Student: A tyrosine on one strand of this site offers a binder both its ring and its backbone. It belongs to the target, a tRNA(adenine(34)) deaminase from Bacteroidota: MLRQTNYEEQGHNLTETLNDVTAHAEMQVITSASEYLGSKFLNDCTLYVSLEPCVMCAGAITWARFGRVVIGAKDDKKGFSKINQEIIPKTIELKYGILENDSSEMLSRFFKKLR

The starting binder is an antibody Fv: VH: QVQLVQSGAEVKKPGSSVKVSCKASGGSFRTSNYSWVRQAPGQGLEWMGWILPGSRNTNYAQKFQGRVIITADESSNTAYMELNSLKSEDTAVYYCAKVRIDIFIDGGGPGFTGMDIWGQGTMVTVSS VL: DIVLTQTPLSLPVSLGDQASISCRSSQSIVFSNGNTFLHWYLQKPGQSPKLLIYKVSNRYSGVPDRFSGSGSGTDFTLKISRVEAEDLGVYFCSQYTKDRRFTFGAGTKLELK

Here is the predicted structure of the unmutated complex.
Amino acid sequence: MLRQTNYEEQGHNLTETLNDVTAHAEMQVITSASEYLGSKFLNDCTLYVSLEPCVMCAGAITWARFGRVVIGAKDDKKGFSKINQEIIPKTIELKYGILENDSSEMLSRFFKKLR
Amino acid sequence: QVQLVQSGAEVKKPGSSVKVSCKASGGSFRTSNYSWVRQAPGQGLEWMGWILPGSRNTNYAQKFQGRVIITADESSNTAYMELNSLKSEDTAVYYCAKVRIDIFIDGGGPGFTGMDIWGQGTMVTVSS
Amino acid sequence: DIVLTQTPLSLPVSLGDQASISCRSSQSIVFSNGNTFLHWYLQKPGQSPKLLIYKVSNRYSGVPDRFSGSGSGTDFTLKISRVEAEDLGVYFCSQYTKDRRFTFGAGTKLELK
Repeated sequence: MLRQTNYEEQGHNLTETLNDVTAHAEMQVITSASEYLGSKFLNDCTLYVSLEPCVMCAGAITWARFGRVVIGAKDDKKGFSKINQEIIPKTIELKYGILENDSSEMLSRFFKKLR
Repeated sequence: QVQLVQSGAEVKKPGSSVKVSCKASGGSFRTSNYSWVRQAPGQGLEWMGWILPGSRNTNYAQKFQGRVIITADESSNTAYMELNSLKSEDTAVYYCAKVRIDIFIDGGGPGFTGMDIWGQGTMVTVSS
Repeated sequence: DIVLTQTPLSLPVSLGDQASISCRSSQSIVFSNGNTFLHWYLQKPGQSPKLLIYKVSNRYSGVPDRFSGSGSGTDFTLKISRVEAEDLGVYFCSQYTKDRRFTFGAGTKLELK
């Protein structure tokens, strides 16, 4: 990979750019965090995600062993909970809809752009 | 439950060095930020630096750059702060504190929340 | 370096009063993702500091709801709706920005009249 790692860089969906169907923003951010901290596990870390992860990324979150995950909005189309809520086990503290109203409005604008 | 237990009080002469230990129990040592904060008698809080034990990355306050060395030993879950070339104005209580790390998908990189667990403090007195 | 200026430095109150403490940063401390890492601590006499509020407005576990934080950009406020005896002590604000360094305000002593 020729792209430099940037600890402050926002994760992007790069599936088309990299010809890699697993290159979701969540995957990139977990990798970057592990490198920055020098640890393959991210226990005692809190993950903040504005939109509910897909089943693949939920699996990655579970394998990273986050202490807590905060999800801003559900994704009724591609979210992991549409398939199975227990993909993220109860050992990981999971919270929904704690993000501020501004975060919800920002997500709505984002989805309009993706159409 | 994370607990931080620091080494005992020390009396030092000017020009010498001090090394304070901070032993963590509970939680995950390598996925936390361990910060050092001092407080001179009757004064406010002064951040000195932090370490990420897993990567051994450090960051120091400009005032202490070149005089402070912060290290971590994963085998004992202990962080250390060494302050060199001591002066009387270095007389203070030295605290270690754990910082929880927030990770954001939407960018900004890892964020350091507040110092949620503090050690009991170590009094260091510098006098001739 | 980012300087945090707290006002007032001393705040005499009667029990049951509302108290308000200001923290002003020398420049914006908003992170690129919109988060602001502005925190509040209470230090009671003879004790280590304790986290009260993190990221502007979030109460830490076990902190009573009479404590609230607010603000944006450079101006931040901690409010206590009804001061109790256990709230007396010194309050510090703290920040963290992209230089990955912390700074503290000078502190505000909340004390009885």

How do they meet?

Tutor: The structures and outcomes here all come from computed predictions, with nothing measured. Numbering is sequential along each chain; binder residues carry VH or VL, and unlabelled ones are the target's. Your tyrosine is Tyr48. CDR-H3 pairs with its backbone and that of Thr46, like an added strand. CDR-H2 covers Tyr36 and Leu37 on a helix, and CDR-H1 meets the loop around Asp44.

Student: In the first step, does the variant with VH R100Y, I103E and F104I still hold onto the target as well as before?

Tutor: No, it is predicted to hold on far less well, so we keep the starting sequence. Originally, VH Ile103 nestles against Ala33, Cys45, Leu47 and Phe66, VH Phe104 lies on Tyr48, and VH Arg100 grazes Asp44. The variant cannot be placed reliably. Burying glutamate in a nonpolar pocket is a plausible cause, though three changes come together.

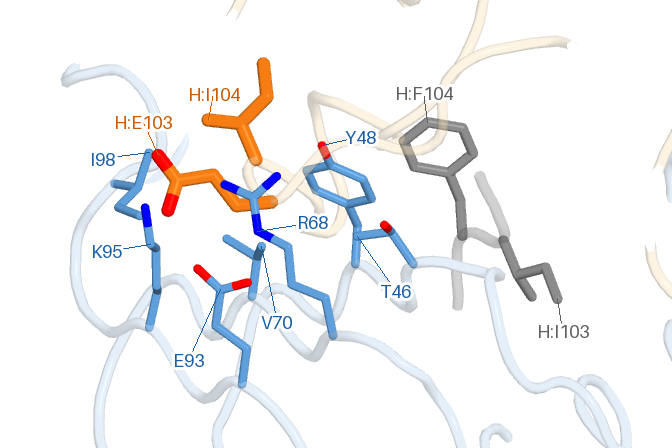
VH I103E and F104I are laid onto the earlier pose near Thr46, Tyr48 and Arg68, with old side chains gray, new ones orange and target residues blue. Throughout, dashed lines are the polar contacts of just the one model drawn; the text goes by what most predictions agree on, which may be fewer bonds.

Student: Would VH G108D with VL R100K help or hurt the interaction?

Tutor: Neither, really, in the prediction, and neither is kept. VL Arg100 has a salt bridge to Glu8 and a hydrogen bond to Tyr36, whereas the lysine only brushes Tyr36 in a shifted pose. VH Asp108 finds no lasting partner. The arginine's contacts seem dispensable.

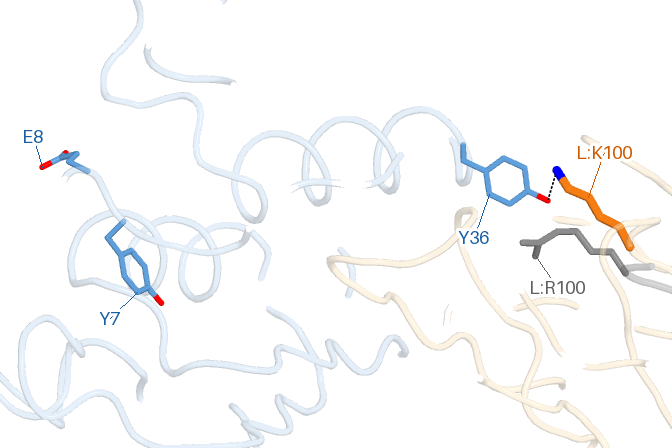
VL R100K is shown with Tyr7, Glu8 and Tyr36.

Student: What happens to affinity when VH T31S and N57K are introduced?

Tutor: Predicted affinity rises, and this becomes the parent sequence, the one we build on. VH Ser31 trades threonine's packing against Leu42 for a hydrogen bond to Asp44. VH Lys57 rests against Tyr36, which the shorter asparagine hardly reaches. Asp44 also gains a salt bridge from VH Lys98 and loses its bond to VH Ser28. Either change could be responsible.

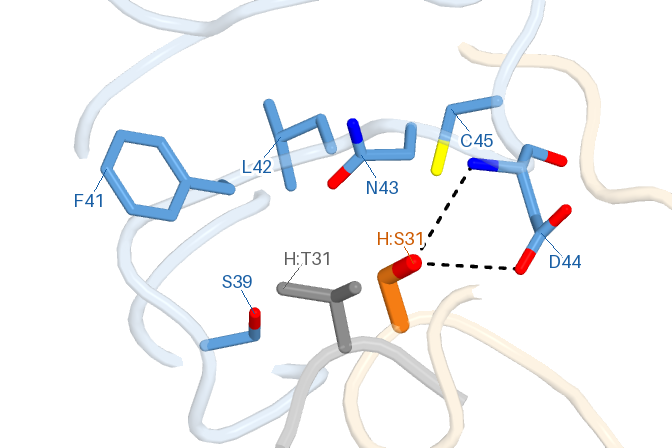
VH T31S is shown with Leu42, Asn43 and Asp44.

Student: What happens to binding when the binder carries VH D102E and P110I with VL N33D?

Tutor: Binding probably improves, the predictions say, and all three join the parent sequence. VH Glu102, longer than aspartate, adds a hydrogen bond to its packing against Tyr48. VH Ile110 covers Ala33 and Tyr36, where proline meets Tyr7 and Tyr36. VL Asp33 picks up a hydrogen bond to Tyr7. The pose shifts too, and Asp44 exchanges VH Ser31 for VH Ser28 as a partner, so the credit cannot be assigned.

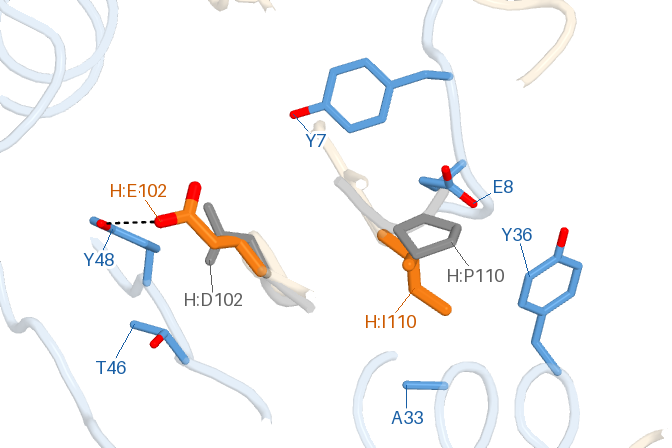
VH P110I and D102E are shown with Ala33, Tyr36 and Tyr48.

Student: Do VH I105D and G107T give better affinity than the parent sequence has?

Tutor: No, poorer predicted affinity, so both are dropped. VH Ile105 fits among Ala25, Glu26, Val29, Leu47 and Val49. Aspartate keeps the backbone pairing with Tyr48 and bonds to Ser50, but gives up most of that packing and brings negative charge near Glu26, which likely costs more. VH Thr107 retains a backbone bond to Gln10.

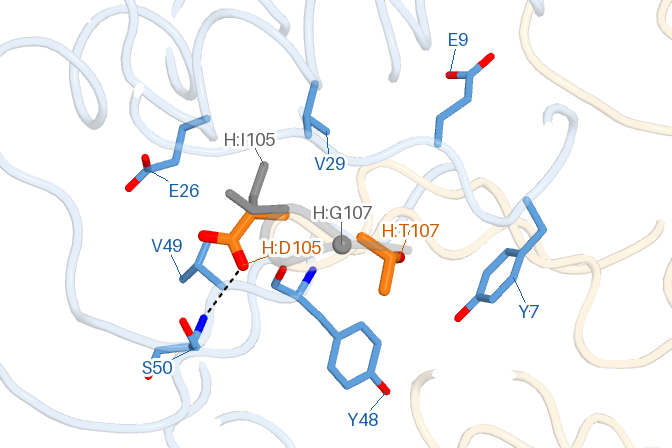
VH I105D and G107T are shown with Glu26, Val29, Val49 and Ser50.

Student: Does the variant with VH I110R and VL G34E and R59K lose affinity?

Tutor: Yes, computed affinity is lost, and the parent sequence stands. VH Arg110 still lies against Ala33 and Tyr36, adding a salt bridge to Glu9 and a hydrogen bond to Ser32, while VL Arg100 loses its bridge to Glu8. The two changed VL positions make little contact before or after. These contacts don't clearly explain the loss.

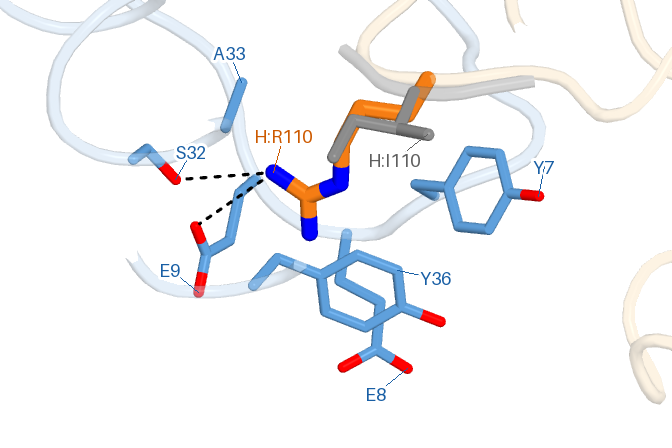
VH I110R is shown with Glu9, Ser32, Ala33 and Tyr36.

Student: With VH F104L and VL N35T and F37L, does the binder hold on as well as before?

Tutor: No, it is expected to hold on less well, and none is kept. VH Phe104 contacts Tyr7, Tyr48 and Met106; leucine meets Met1 and Phe110 instead. Both VL positions also leave Tyr7, for Met1 or Leu2. Removing two aromatic rings may loosen the packing around the target's tyrosines.

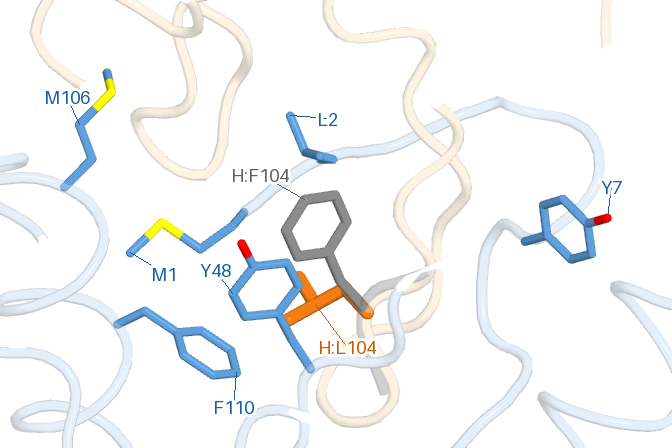
VH F104L is shown with Met1, Tyr7, Tyr48 and Phe110.

Student: Would VH G107S and G109S with VL I29Q help or hurt?

Tutor: Help, by the prediction, giving a new parent sequence. Yet both serines only skim the loop around Glu8, the backbone bond from VH Gly107 to Gln10 goes, and VL Gln29 has no stable contact. As the pose shifts, VH Ile105 gains packing against Tyr48, while VH Ile103 leaves Leu47 and VL Arg100 loses its salt bridge. Replacing glycines might steady CDR-H3, but the contacts give no clear reason.

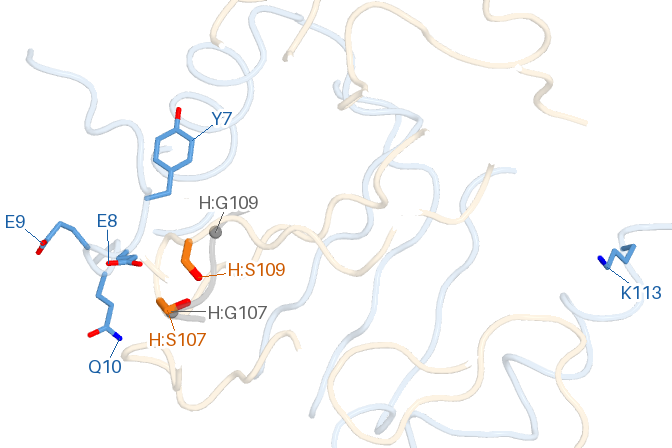
VH G107S and G109S are shown with Glu8, Glu9 and Gln10.

Student: What happens to affinity with VH S31Y and S107G?

Tutor: Modelled affinity falls sharply, so both are discarded. VH Ser31 sits lightly beside the Asp44 loop; tyrosine presses on Ser39, Phe41 and Asn43, and VH Ser28 loses its bond to Asp44. The ring may crowd that loop. However, restoring VH Gly107 could matter too, and VH Ile105 no longer packs against Tyr48.

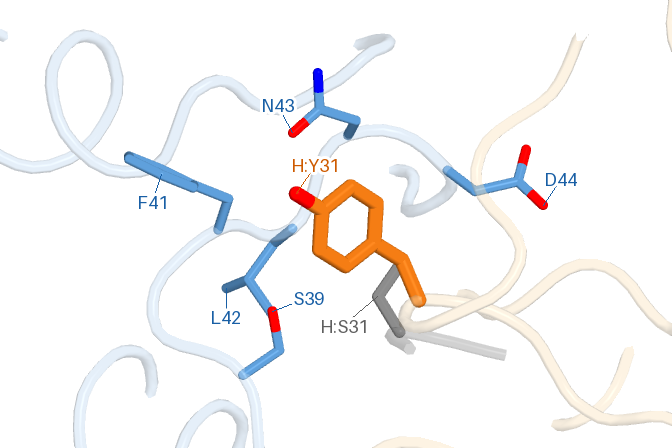
VH S31Y is shown with Ser39, Phe41, Asn43 and Asp44.

Student: What happens to binding with VH G27R, S32G and S109T?

Tutor: Predicted binding probably stays level, and the parent sequence remains. VH Gly32 uses its backbone to replace serine's hydrogen bond to Asp44, which also gains side-chain bonds from VH Ser28 and VH Ser31. VH Arg27 and VH Thr109 contribute little contact. Asp44 apparently accepts several arrangements of small donors.

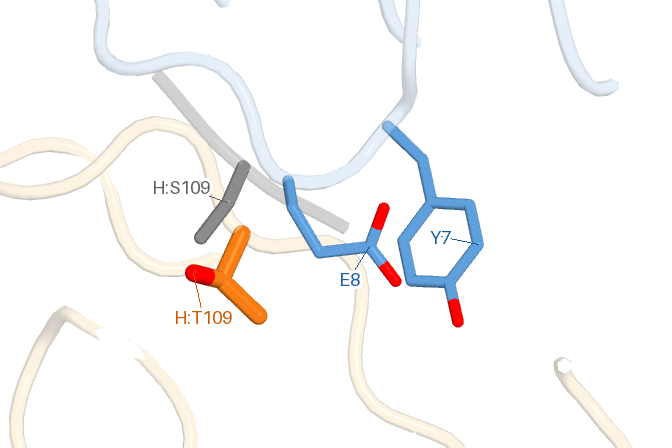
VH S109T is shown with Tyr7 and Glu8.

Student: Do VH L52K, R100E and I103L give better affinity than the parent sequence has?

Tutor: No, far poorer predicted affinity, and they are set aside. In the parent sequence, VH Leu52 covers Tyr36 and Leu37, VH Ile103 fills its pocket, and VH Arg100 lies near the like-charged Arg68. Reversing that charge sounds useful, but lysine on a nonpolar patch or a reshaped pocket residue might outweigh it. With no trustworthy structure for the variant, the cause stays open.

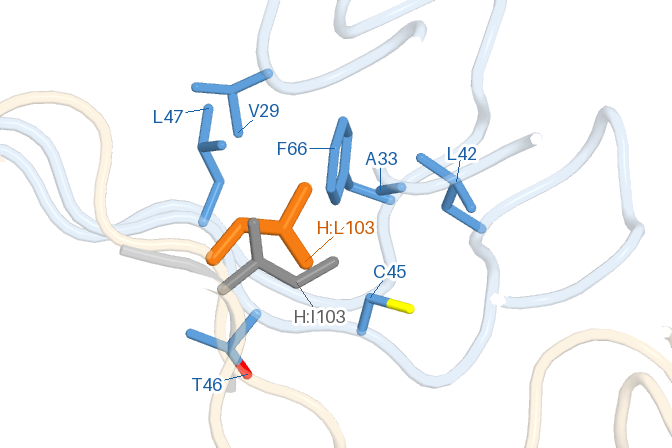
VH I103L is shown with Ala33, Cys45 and Phe66.

Student: Does the variant with VH K57N, I103L and D106G lose affinity?

Tutor: Yes, a large loss is predicted, so the parent sequence stays. VH Asn57 scarcely reaches Tyr36, and VH Gly106 forfeits aspartate's hydrogen bonds to the side chain and backbone of Ser50. VH Leu103 keeps the strand pairing but exchanges Cys45 for Val29 and Leu47, while VH Ile105 loses its packing against Tyr48. All three changes could contribute.

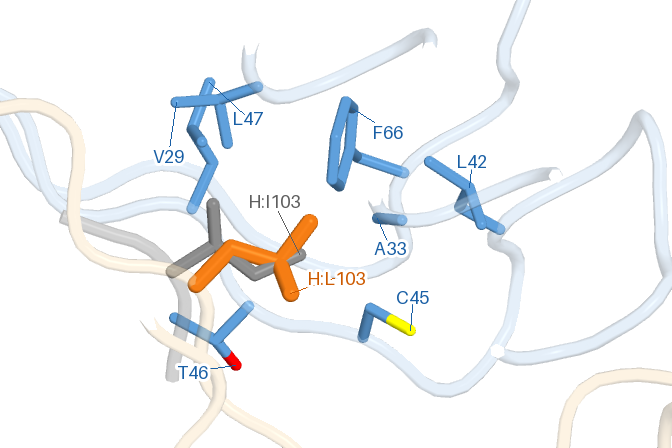
VH I103L is shown with Val29, Cys45 and Leu47.

Student: Does the variant with VH I101N and S107Y still hold on as well?

Tutor: No, its modelled hold is weaker, and we keep neither. VH Ile101 lies against Leu37 and Cys45. Asparagine adds a backbone bond to Asp44 but loses Leu37, suggesting that this spot prefers a nonpolar side chain. VH Tyr107 reaches Phe110, unlike serine, though its own effect is not isolated.

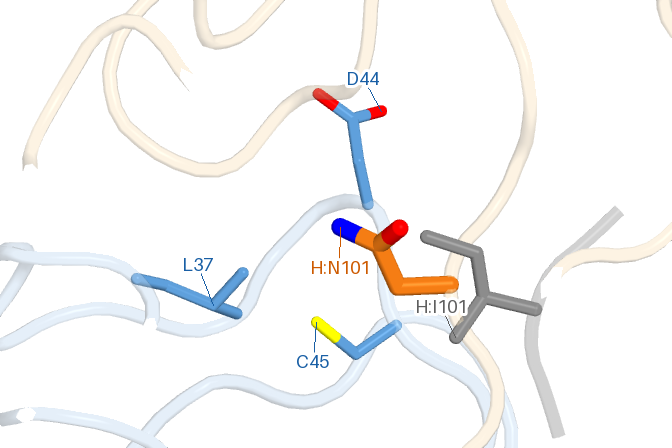
VH I101N is shown with Leu37, Asp44 and Cys45.

Student: Would VH S31T, I103L and S109P help or hurt?

Tutor: Hurt, and badly, according to the prediction; none carries forward. VH Thr31 bonds to Asp44 and VH Pro109 rests on Glu8, both firmer contacts than the serines make. But VH Leu103 again leaves Cys45, VH Ile105 loses its Tyr48 packing, and VH Asp106 loses part of its contact with Ser50. Leucine branches farther from the backbone than isoleucine and may seat the strand differently.

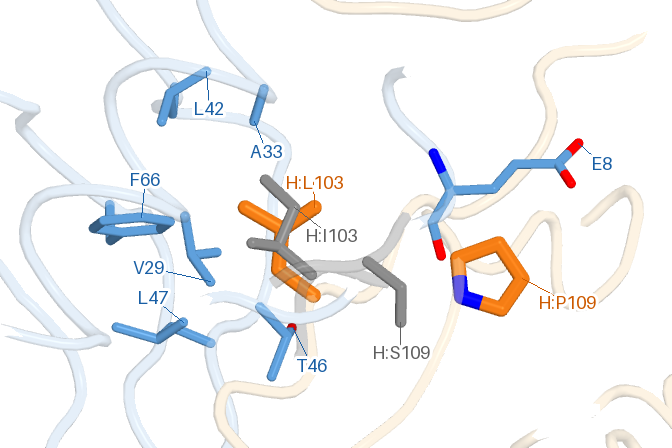
VH I103L and S109P are shown with Glu8, Val29, Leu47 and Phe66.

Student: What happens to affinity when VH S55P and G108L and VL Y60K are introduced?

Tutor: Computed affinity falls steeply, leaving the parent sequence in place. VH Ser55 hydrogen-bonds to the backbones of Tyr36 and Leu37. Proline, lacking both a hydroxyl and an amide hydrogen, keeps only the packing against Leu37, a plausible cause. VH Leu108 adds bulk against Gly11 and Val29 where glycine only grazes, which could also matter. VL position 60 has no lasting contact either way.

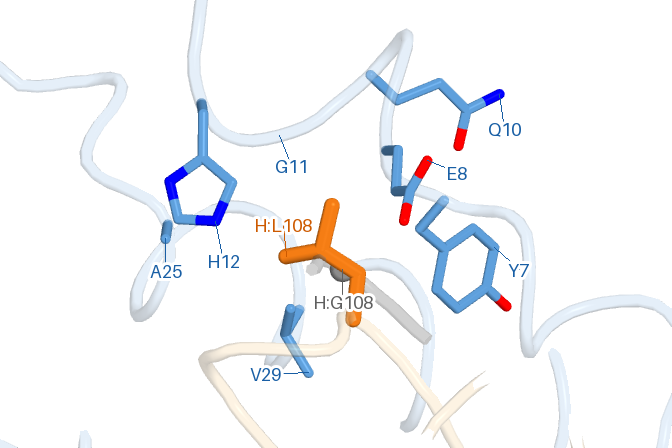
VH G108L is shown with Gln10, Gly11 and Val29.

Student: What happens to binding when the binder carries VH G27A and I101V?

Tutor: Binding probably stays level in the prediction, so the parent sequence is retained. VH Val101 preserves isoleucine's contacts with Leu37 and Cys45 and its backbone pairing with Thr46, so a smaller branched, nonpolar residue seems sufficient. VH Ala27, like glycine, merely brushes Asp44.

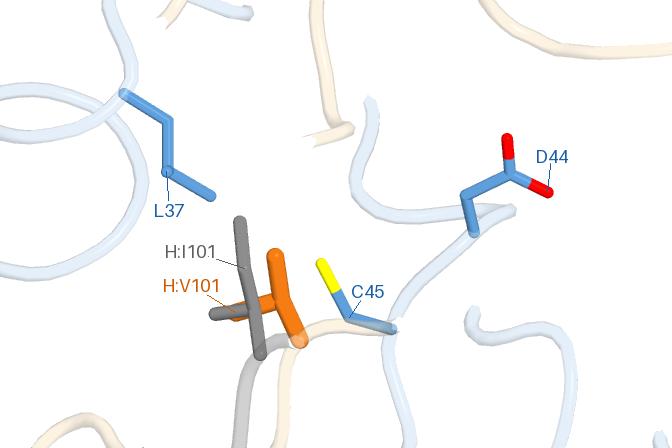
VH I101V is shown with Leu37, Asp44 and Cys45.

Student: Which design comes out best overall?

Tutor: The one from the eighth step, carrying VH T31S, N57K, D102E, G107S, G109S and P110I, with VL I29Q and N33D. It is predicted to bind far better than the start, through a confidently modelled interface: VH: QVQLVQSGAEVKKPGSSVKVSCKASGGSFRSSNYSWVRQAPGQGLEWMGWILPGSRKTNYAQKFQGRVIITADESSNTAYMELNSLKSEDTAVYYCAKVRIEIFIDSGSIGFTGMDIWGQGTMVTVSS VL: DIVLTQTPLSLPVSLGDQASISCRSSQSQVFSDGNTFLHWYLQKPGQSPKLLIYKVSNRYSGVPDRFSGSGSGTDFTLKISRVEAEDLGVYFCSQYTKDRRFTFGAGTKLELK

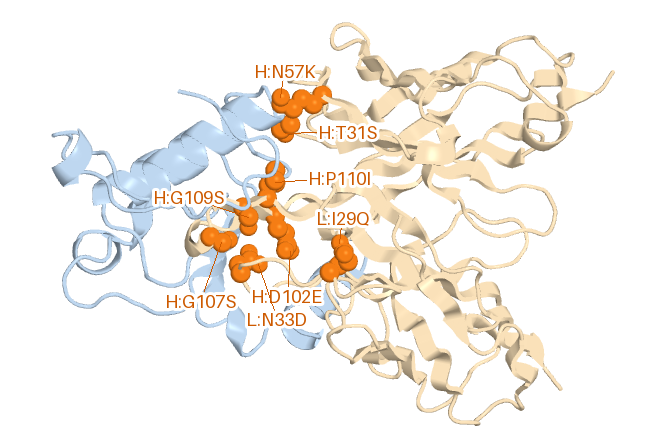
The final complex has the target in pale blue, the binder in pale orange and side chains that differ from the start as orange spheres.

Student: So what does this target want from a binder?

Tutor: The predictions favor a CDR-H3 that pairs with Thr46 and Tyr48 and presents nonpolar side chains branched close to the backbone: isoleucine or valine at VH 101, and isoleucine at VH 103 and 105. Alternating with these, VH Glu102 and VH Phe104 meet Tyr48, and VH Asp106 bonds to Ser50.

Around Tyr36 and Leu37, the favored design uses packing from VH Leu52, VH Lys57 and VH Ile110, with hydrogen bonds from VH Ser55. It has small donors in CDR-H1 beside Asp44, and small residues at VH 107 to 109.

The predictions argue against acidic residues at VH 103 or 105, leucine at VH 103 or 104, asparagine at VH 101, a bulky ring at VH 31 and proline at VH 55, although each appears only alongside other changes. Preserving the strand's nonpolar fit looks more valuable than adding salt bridges at the edge of the site.